Editing a nanobody against a Bacillaceae DUF5348 protein

The target was a DUF5348 domain-containing protein from Bacillaceae, possibly just one domain of it, and the binder was a nanobody. All structures here were computed, and whether an edit helped, hurt or preserved binding was also decided by calculation, not experiment.

Target sequence: MKNSEGNFDDMPVGEIISYEHFLYLLDTGREIEFYFNNKEYFIGHHKEGRVLWQKQIQLSDYYNGDNRILLDTFKIESVTLRELINKEHLKISTVF

Starting nanobody: QVQLQESGGGLVQAGGSLRLSCTVSGRTSSNYVMGWFRQAAGKGREFVAAMQWKTGRTYHTDSVKGRFTISKDSAKNTMYLQMNSLKPEDTAVYYCAHSGSGYPSRFPDRYDNWGQGTQVTVSS

The predicted pose of the binder on its target:
């Protein structure tokens, strides 16, 4: 959610956030942990690009491009992250 | 150039405590990140804790929450890692790391400068 100054919260722990808020966190370089169906996932930010993890299991290739495309490409259970965010299925755990 | 010097490592019995220090010298940005990583024999560097310097906001990996506390002394440009209730699995070389990026990362390749490391050995 945006704070009282109209800016996105940079630590939306425990929240379900909008696509634009999620994109803002990615665009500012953040690493994001979130829950989906009581399992924890992590979007890391390596030098080679971003990767989706479930614990130590790599779920995506490295992607080093536009984060809008990233959210259309990274999937959990064959569903894109964009769709999961828009359906309010992801709850933020930690933001680095 | 930023230079980092760790100290405080050593041998300690399980259940004991150690405090690591990392002194930062040289010019750095006004908002930087300091972190602690550790490397056990035969493994890669693992994230332990980090601090966003300007805000004092801290981050800890789950396995050390409640046992390790990262802190700072801004006047001395020194970061600390207080390690309590030490376990044999905490045995590793501990590294201080610095990034000018302003946000912490769990991944070592996001940090620009590293100390030489200090050995922590926890005996049973």
């Amino acid at each position: 959610m945006k704070n009282s100054e109209g800016n996105f919260d940079d630590m939306p722990v425990g929240e379900i956030i909008s696509y634009e808020h999620f994109l803002y966190l990615l665009d500012t370089g953040r690493e994001i942990e979130f829950y989906f169906n009581n399992k924890e996932y992590f979007i890391g930010h390596h030098k080679e690009g971003r990767v989706l993890w479930q614990k130590q299991i790599q779920l995506s290739d490295y992607y080093n491009g536009d984060n809008r495309i990233l959210l259309d490409t990274f999937k959990i259970e064959s569903v894109t992250l964009r769709e999961l965010i828009n359906k309010e299925h992801l709850k933020i755990s930690t933001v680095f | 150039q930023v230079q980092l010097q760790e100290s405080g490592g050593g041998l300690v019995q399980a259940g004991g405590s150690l405090r690591l220090s990392c002194t930062v010298s040289g010019r750095t940005s006004s908002n930087y990140v300091m972190g602690w990583f550790r490397q056990a024999a035969g493994k890669g560097r693992e994230f332990v804790a980090a601090m966003q310097w300007k805000t004092g906001r801290t981050y800890h990996t789950d396995s050390v929450k409640g046992r390790f506390t990262i802190s700072k002394d801004s006047a001395k440009n020194t970061m600390y890692l207080q390690m309590n209730s030490l376990k044999p699995e905490d045995t590793a070389v501990y590294y201080c790391a610095h990034s000018g990026s302003g946000y912490p990362s769990r991944f070592p390749d996001r940090y620009d400068n590293w100390g030489q490391g200090t050995q922590v050995t926890v005996s049973s």

The target's site included the strand residues Glu33, Glu40, Phe42, Gly44, His45, Thr94 and Val95, the loop residues Met11, Arg30, Glu31, His46, Lys47, Glu48, Lys55 and Phe96, and Thr28 in a helix. The nanobody met it mainly through its CDR3 loop, with help from CDR2 and the framework. Residues are numbered sequentially along each chain, not by an antibody scheme.

Design 1. F107R, in CDR3, weakened predicted binding relative to the starting nanobody. Phe107 had packed against the target's Glu31, Phe42, Gly44 and His46, whereas the arginine variant could not be placed with confidence. A long, charged side chain may suit this partly aromatic patch poorly, even with a glutamate nearby.

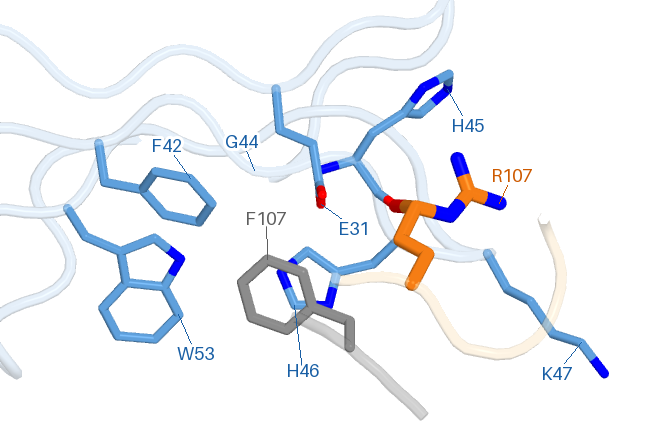
F107R near target Glu31, Phe42, Gly44 and His46, with the old side chain gray, the new one orange and the target's residues blue. Only one of the repeated predictions is pictured each time, with dashes for its possible hydrogen bonds; the discussion ignores those that don't recur across predictions.

Design 2. F107D+R110E scored far below the starting nanobody. Besides removing the ring at 107, it reversed the charge of CDR3's Arg110, which had rested against target His45 and His46. No reliable pose emerged. Two new carboxylates could be unwelcome at a site already rich in glutamates, but their effects could not be separated.

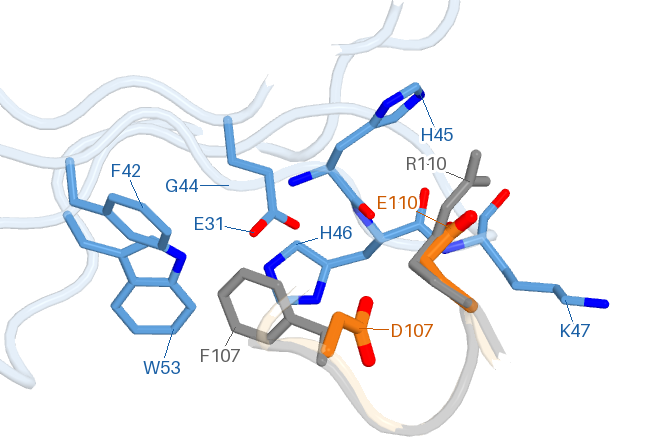
F107D+R110E laid onto the earlier pose, near target Glu31, Phe42, His45 and His46.

Design 3. Y103W+R110N made a poorer predicted binder. Tyr103, in CDR3, had lain against the target's Arg30, and Arg110 against the two histidines. Tryptophan is bulkier than tyrosine, and asparagine lacks arginine's reach and charge. With the binding geometry uncertain, either edit could have been responsible.

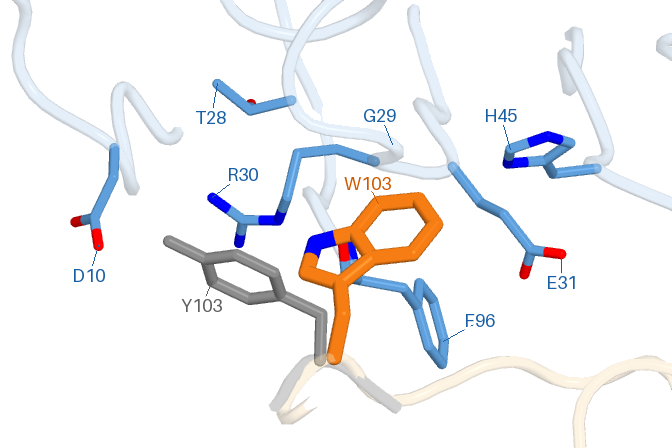
Y103W laid onto the earlier pose, near target Thr28, Gly29 and Arg30.

Design 4. R57Y, in CDR2, left the nanobody less likely to bind, by the model. Arg57 had packed on target Met11 while sitting near the like-charged Arg30. Tyrosine removed that potential repulsion, yet yielded no trustworthy pose. The flexible arginine may have fitted against Met11 in a way a rigid ring could not.

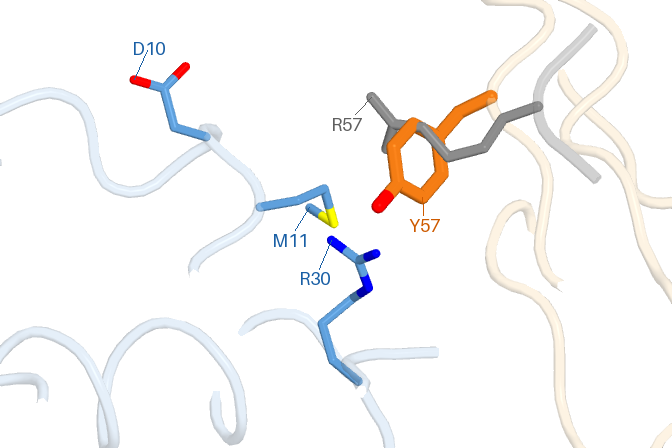
R57Y near target Asp10, Met11 and Arg30.

Design 5. R106Y+D109E, both in CDR3, was predicted to diminish binding. Arg106 had formed a salt bridge with target Glu33, made a backbone hydrogen bond to Glu31 and packed on Phe42 and Phe96. Asp109 had touched target His46 and Lys47 and hydrogen-bonded to the Lys47 backbone. Tyrosine cannot form a salt bridge, but the variant's placement was unresolved and the pair did not isolate that loss.

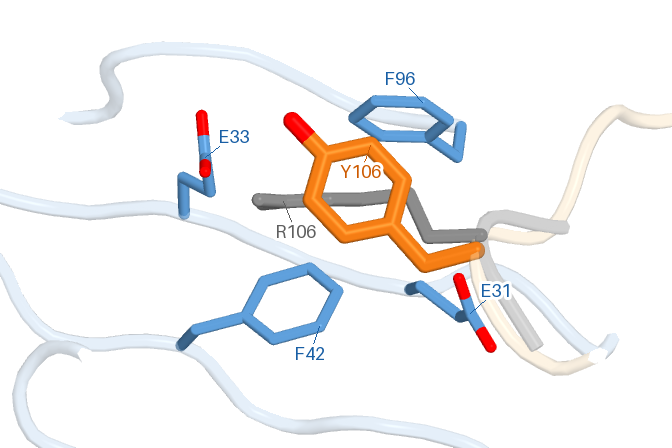
R106Y laid onto the earlier pose, near target Glu31, Glu33, Phe42 and Phe96.

Design 6. D109E alone also scored below the starting nanobody, and gave no dependable pose. Glutamate keeps the charge and adds one methylene group. That extra length may have spoiled the hydrogen bond to the target's Lys47 backbone or brought the carboxylate closer to Glu48.

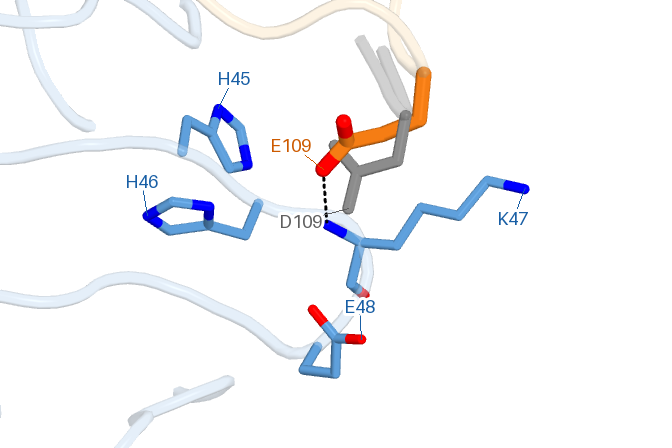
D109E near target His46, Lys47 and Glu48.

Design 7. With D109H, predicted binding was weaker. Histidine removed the negative charge near target Glu48, but the complex could not be modelled confidently. Since both keeping and removing the charge had fared poorly, aspartate's short reach and hydrogen-bond geometry probably mattered more than that repulsion.

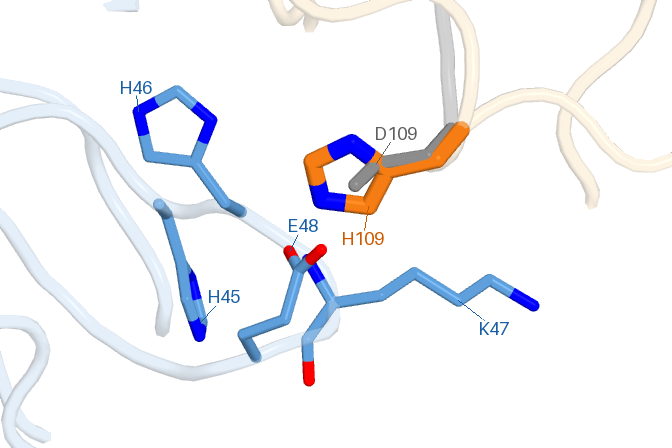
D109H laid onto the earlier pose, near target His46, Lys47 and Glu48.

Design 8. Y103F+F107D was less likely to bind, by the model. It took the hydroxyl off the ring beside target Arg30 and again placed a carboxylate at the Phe42 patch. The pose was uncertain. Aspartate near target Glu31 was a plausible cause, though neither edit was tested alone.

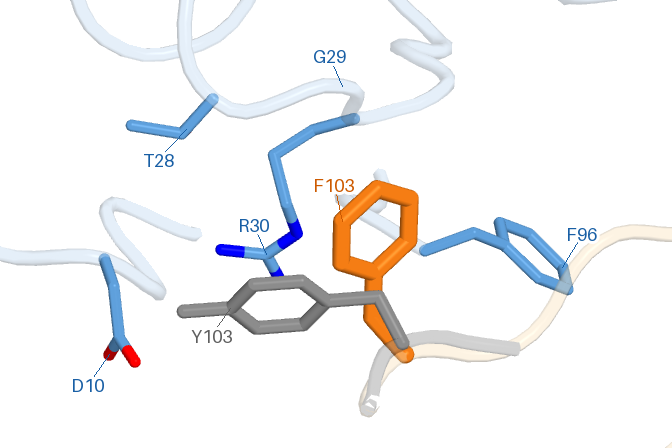
Y103F laid onto the earlier pose, near target Thr28, Gly29 and Arg30.

Design 9. F107A gave a poorer predicted binder, with no well-defined pose. Alanine adds no charge, so charge could not explain all the trouble at 107. A lone methyl group was probably too small to replace the packing against target Phe42 and His46.

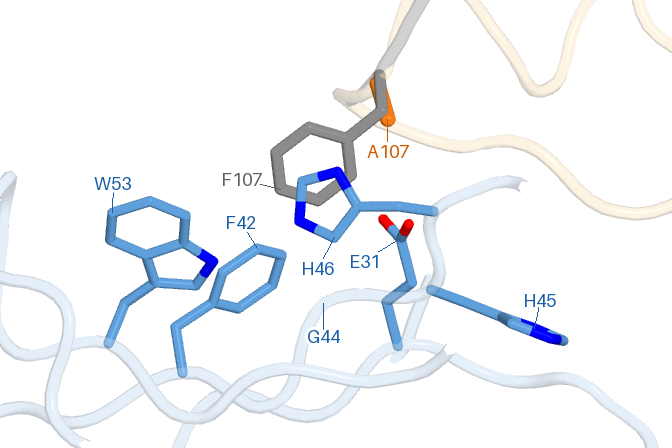
F107A laid onto the earlier pose, near target Phe42, Gly44 and His46.

Design 10. P104M, in CDR3, was predicted to diminish binding. Pro104 had packed on the target's Phe96, and the methionine variant found no convincing placement. Methionine is also nonpolar, so its flexible, unbranched shape may have been the drawback.

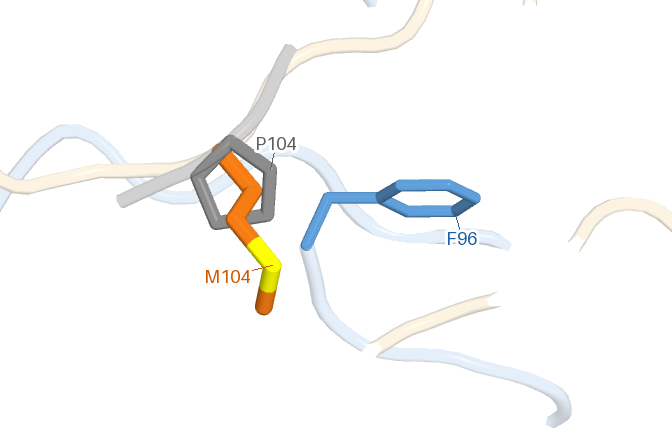
P104M beside target Phe96.

Design 11. F107V scored above the starting nanobody and became the best design so far. Valine kept the packing on target Phe42 and His46 while giving up Glu31 and Gly44, and the neighbouring binder residue Arg106 gained packing on Glu33. A compact, branched side chain may have filled enough of the patch while letting the loop settle.

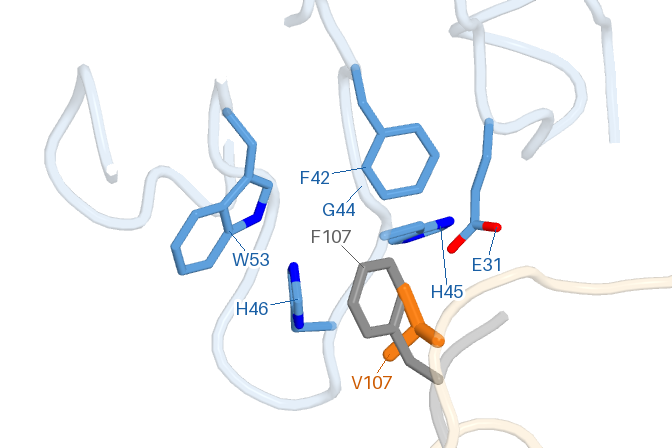
F107V near target Glu31, Phe42, Gly44 and His46.

Design 12. Y103I+V107G scored far below the best design so far, the F107V variant. It replaced the ring on target Arg30 and removed the side chain on Phe42 and His46, leaving no credible pose. Glycine offers little packing and loosens a loop, which would fit the alanine result, although the edit at 103 might have contributed.

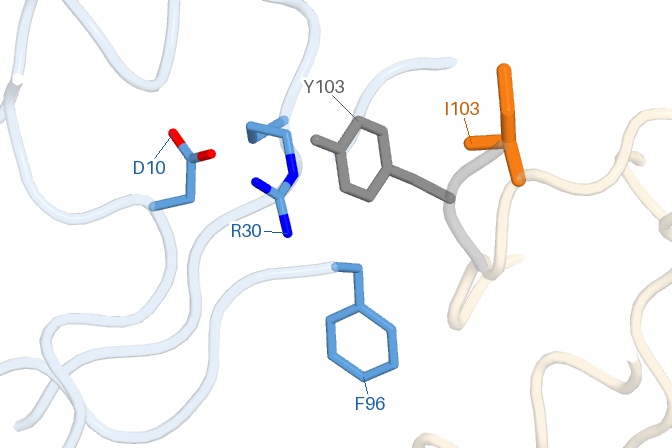
Y103I near target Asp10, Arg30 and Phe96.

Design 13. Y59H+S105A strengthened predicted binding, and both edits were carried forward alongside F107V. In the F107V variant, CDR2's Tyr59 had only grazed target Met11 and Val95, whereas His59 packed on Phe96. In CDR3, Ser105 had hydrogen-bonded to target Glu31, which Ala105 merely brushed. Val107 gained a backbone hydrogen bond to Glu31 and packing on Gly44, while Arg57 again lay near target Arg30. The loops seemed to have reseated, but neither edit could be credited alone.

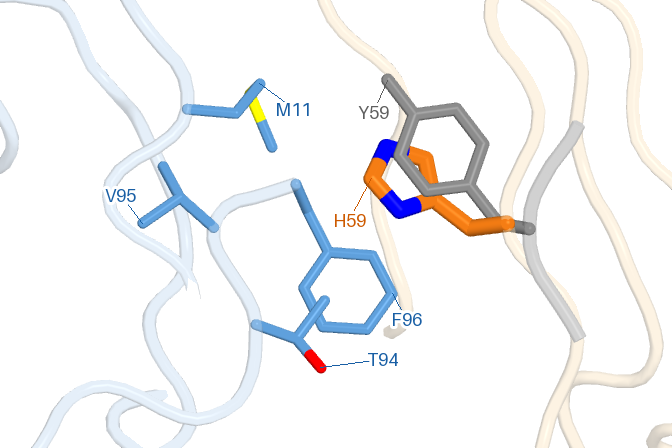
Y59H near target Met11, Thr94, Val95 and Phe96.

Design 14. Y103I left predicted binding about the same and was not kept. Isoleucine packed on target Arg30 just as tyrosine had, suggesting that this contact needed nonpolar surface but not necessarily a ring. It also pointed toward glycine as the problem in design 12, although the background had since changed.

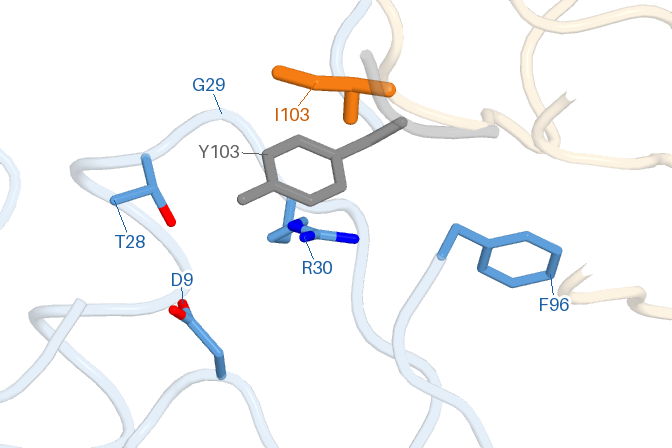
Y103I near target Thr28, Gly29 and Arg30.

Design 15. P104L was predicted to boost binding greatly, and joined the best design so far. Leucine packed on target Phe96, as proline had, and the binder's His59 gained packing on Thr94. Branched leucine may have fitted the ring better than proline or methionine, though methionine was tried on an earlier background. The small change in contacts did not fully explain so large a gain.

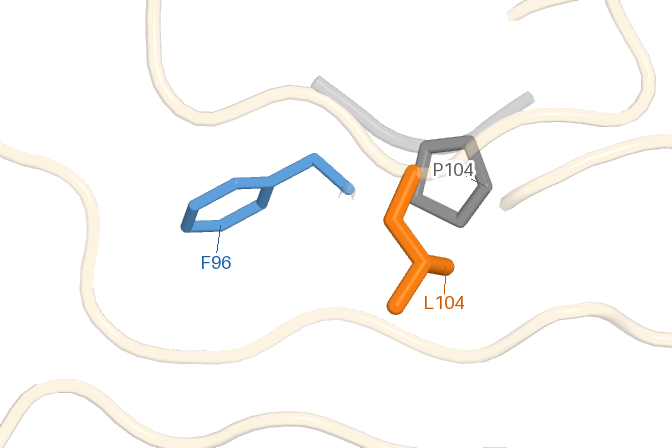
P104L beside target Phe96.

Design 16. L104K+R110S made a far poorer predicted binder. Leu104 had covered target Phe96, and Arg110 had packed on His45 and hydrogen-bonded to its backbone. The variant could not be positioned reliably. Lysine brought charge to a nonpolar contact and serine was probably too short to reach His45, so both may have contributed.

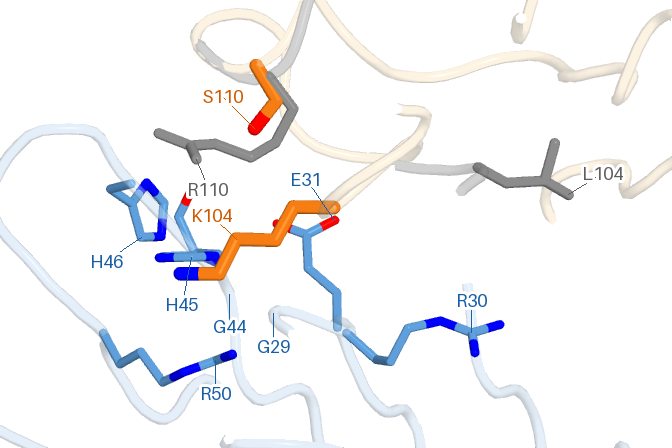
L104K+R110S laid onto the earlier pose, near target Arg30, Glu31, His45 and His46.

Design 17. With V107L, predicted binding was much weaker. Leucine kept valine's backbone hydrogen bond to target Glu31 and its packing on Glu31, Phe42, Gly44 and His46, and even added His45. The contacts therefore did not explain the drop. Valine's shorter shape, branched next to the backbone, may simply have suited the loop better.

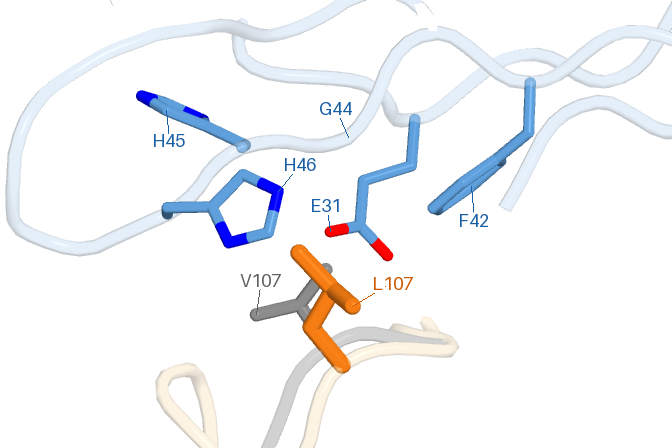
V107L near target Glu31, Phe42, Gly44, His45 and His46.

The best design overall was design 15, carrying Y59H+P104L+S105A+F107V. It scored far above the starting nanobody, and its interface was predicted with confidence.

Final nanobody: QVQLQESGGGLVQAGGSLRLSCTVSGRTSSNYVMGWFRQAAGKGREFVAAMQWKTGRTHHTDSVKGRFTISKDSAKNTMYLQMNSLKPEDTAVYYCAHSGSGYLARVPDRYDNWGQGTQVTVSS

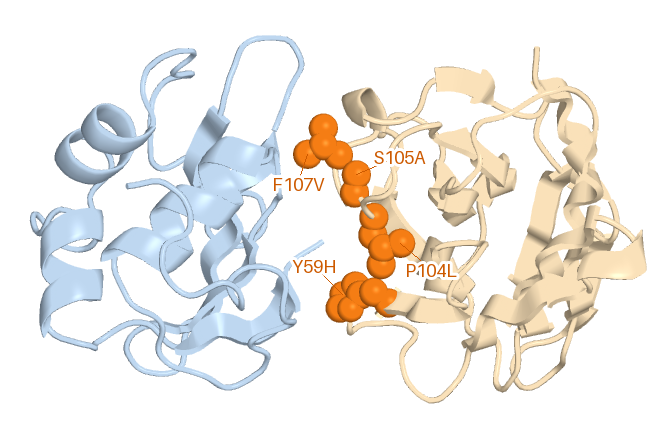
The whole final complex, with the target pale blue, the binder pale orange and the side chains that differ from the start as orange spheres.

The predictions favored a binder that surrounded the target's Phe96, using framework Phe47, His59, the long side chain of Arg106 and a branched nonpolar leucine at 104. Against the target's Phe42, Gly44 and His46, they favored valine at 107 over both larger and smaller side chains. Tyrosine and isoleucine served about equally at 103 against target Arg30, and alanine at 105 was favored together with His59.

Among polar contacts, the predictions favored keeping Arg57 by target Met11 and the Val95 backbone, and Asp109 at the Lys47 backbone, despite a like charge near each. They also supported keeping Arg106 for the salt bridge to target Glu33 and Arg110 for the His45 backbone, although those two were only edited in combination. On this evidence, the things to avoid are charge at 104 or 107, methionine at 104, too much or too little bulk at 107, and trading away a well-placed side chain merely to remove an apparent repulsion.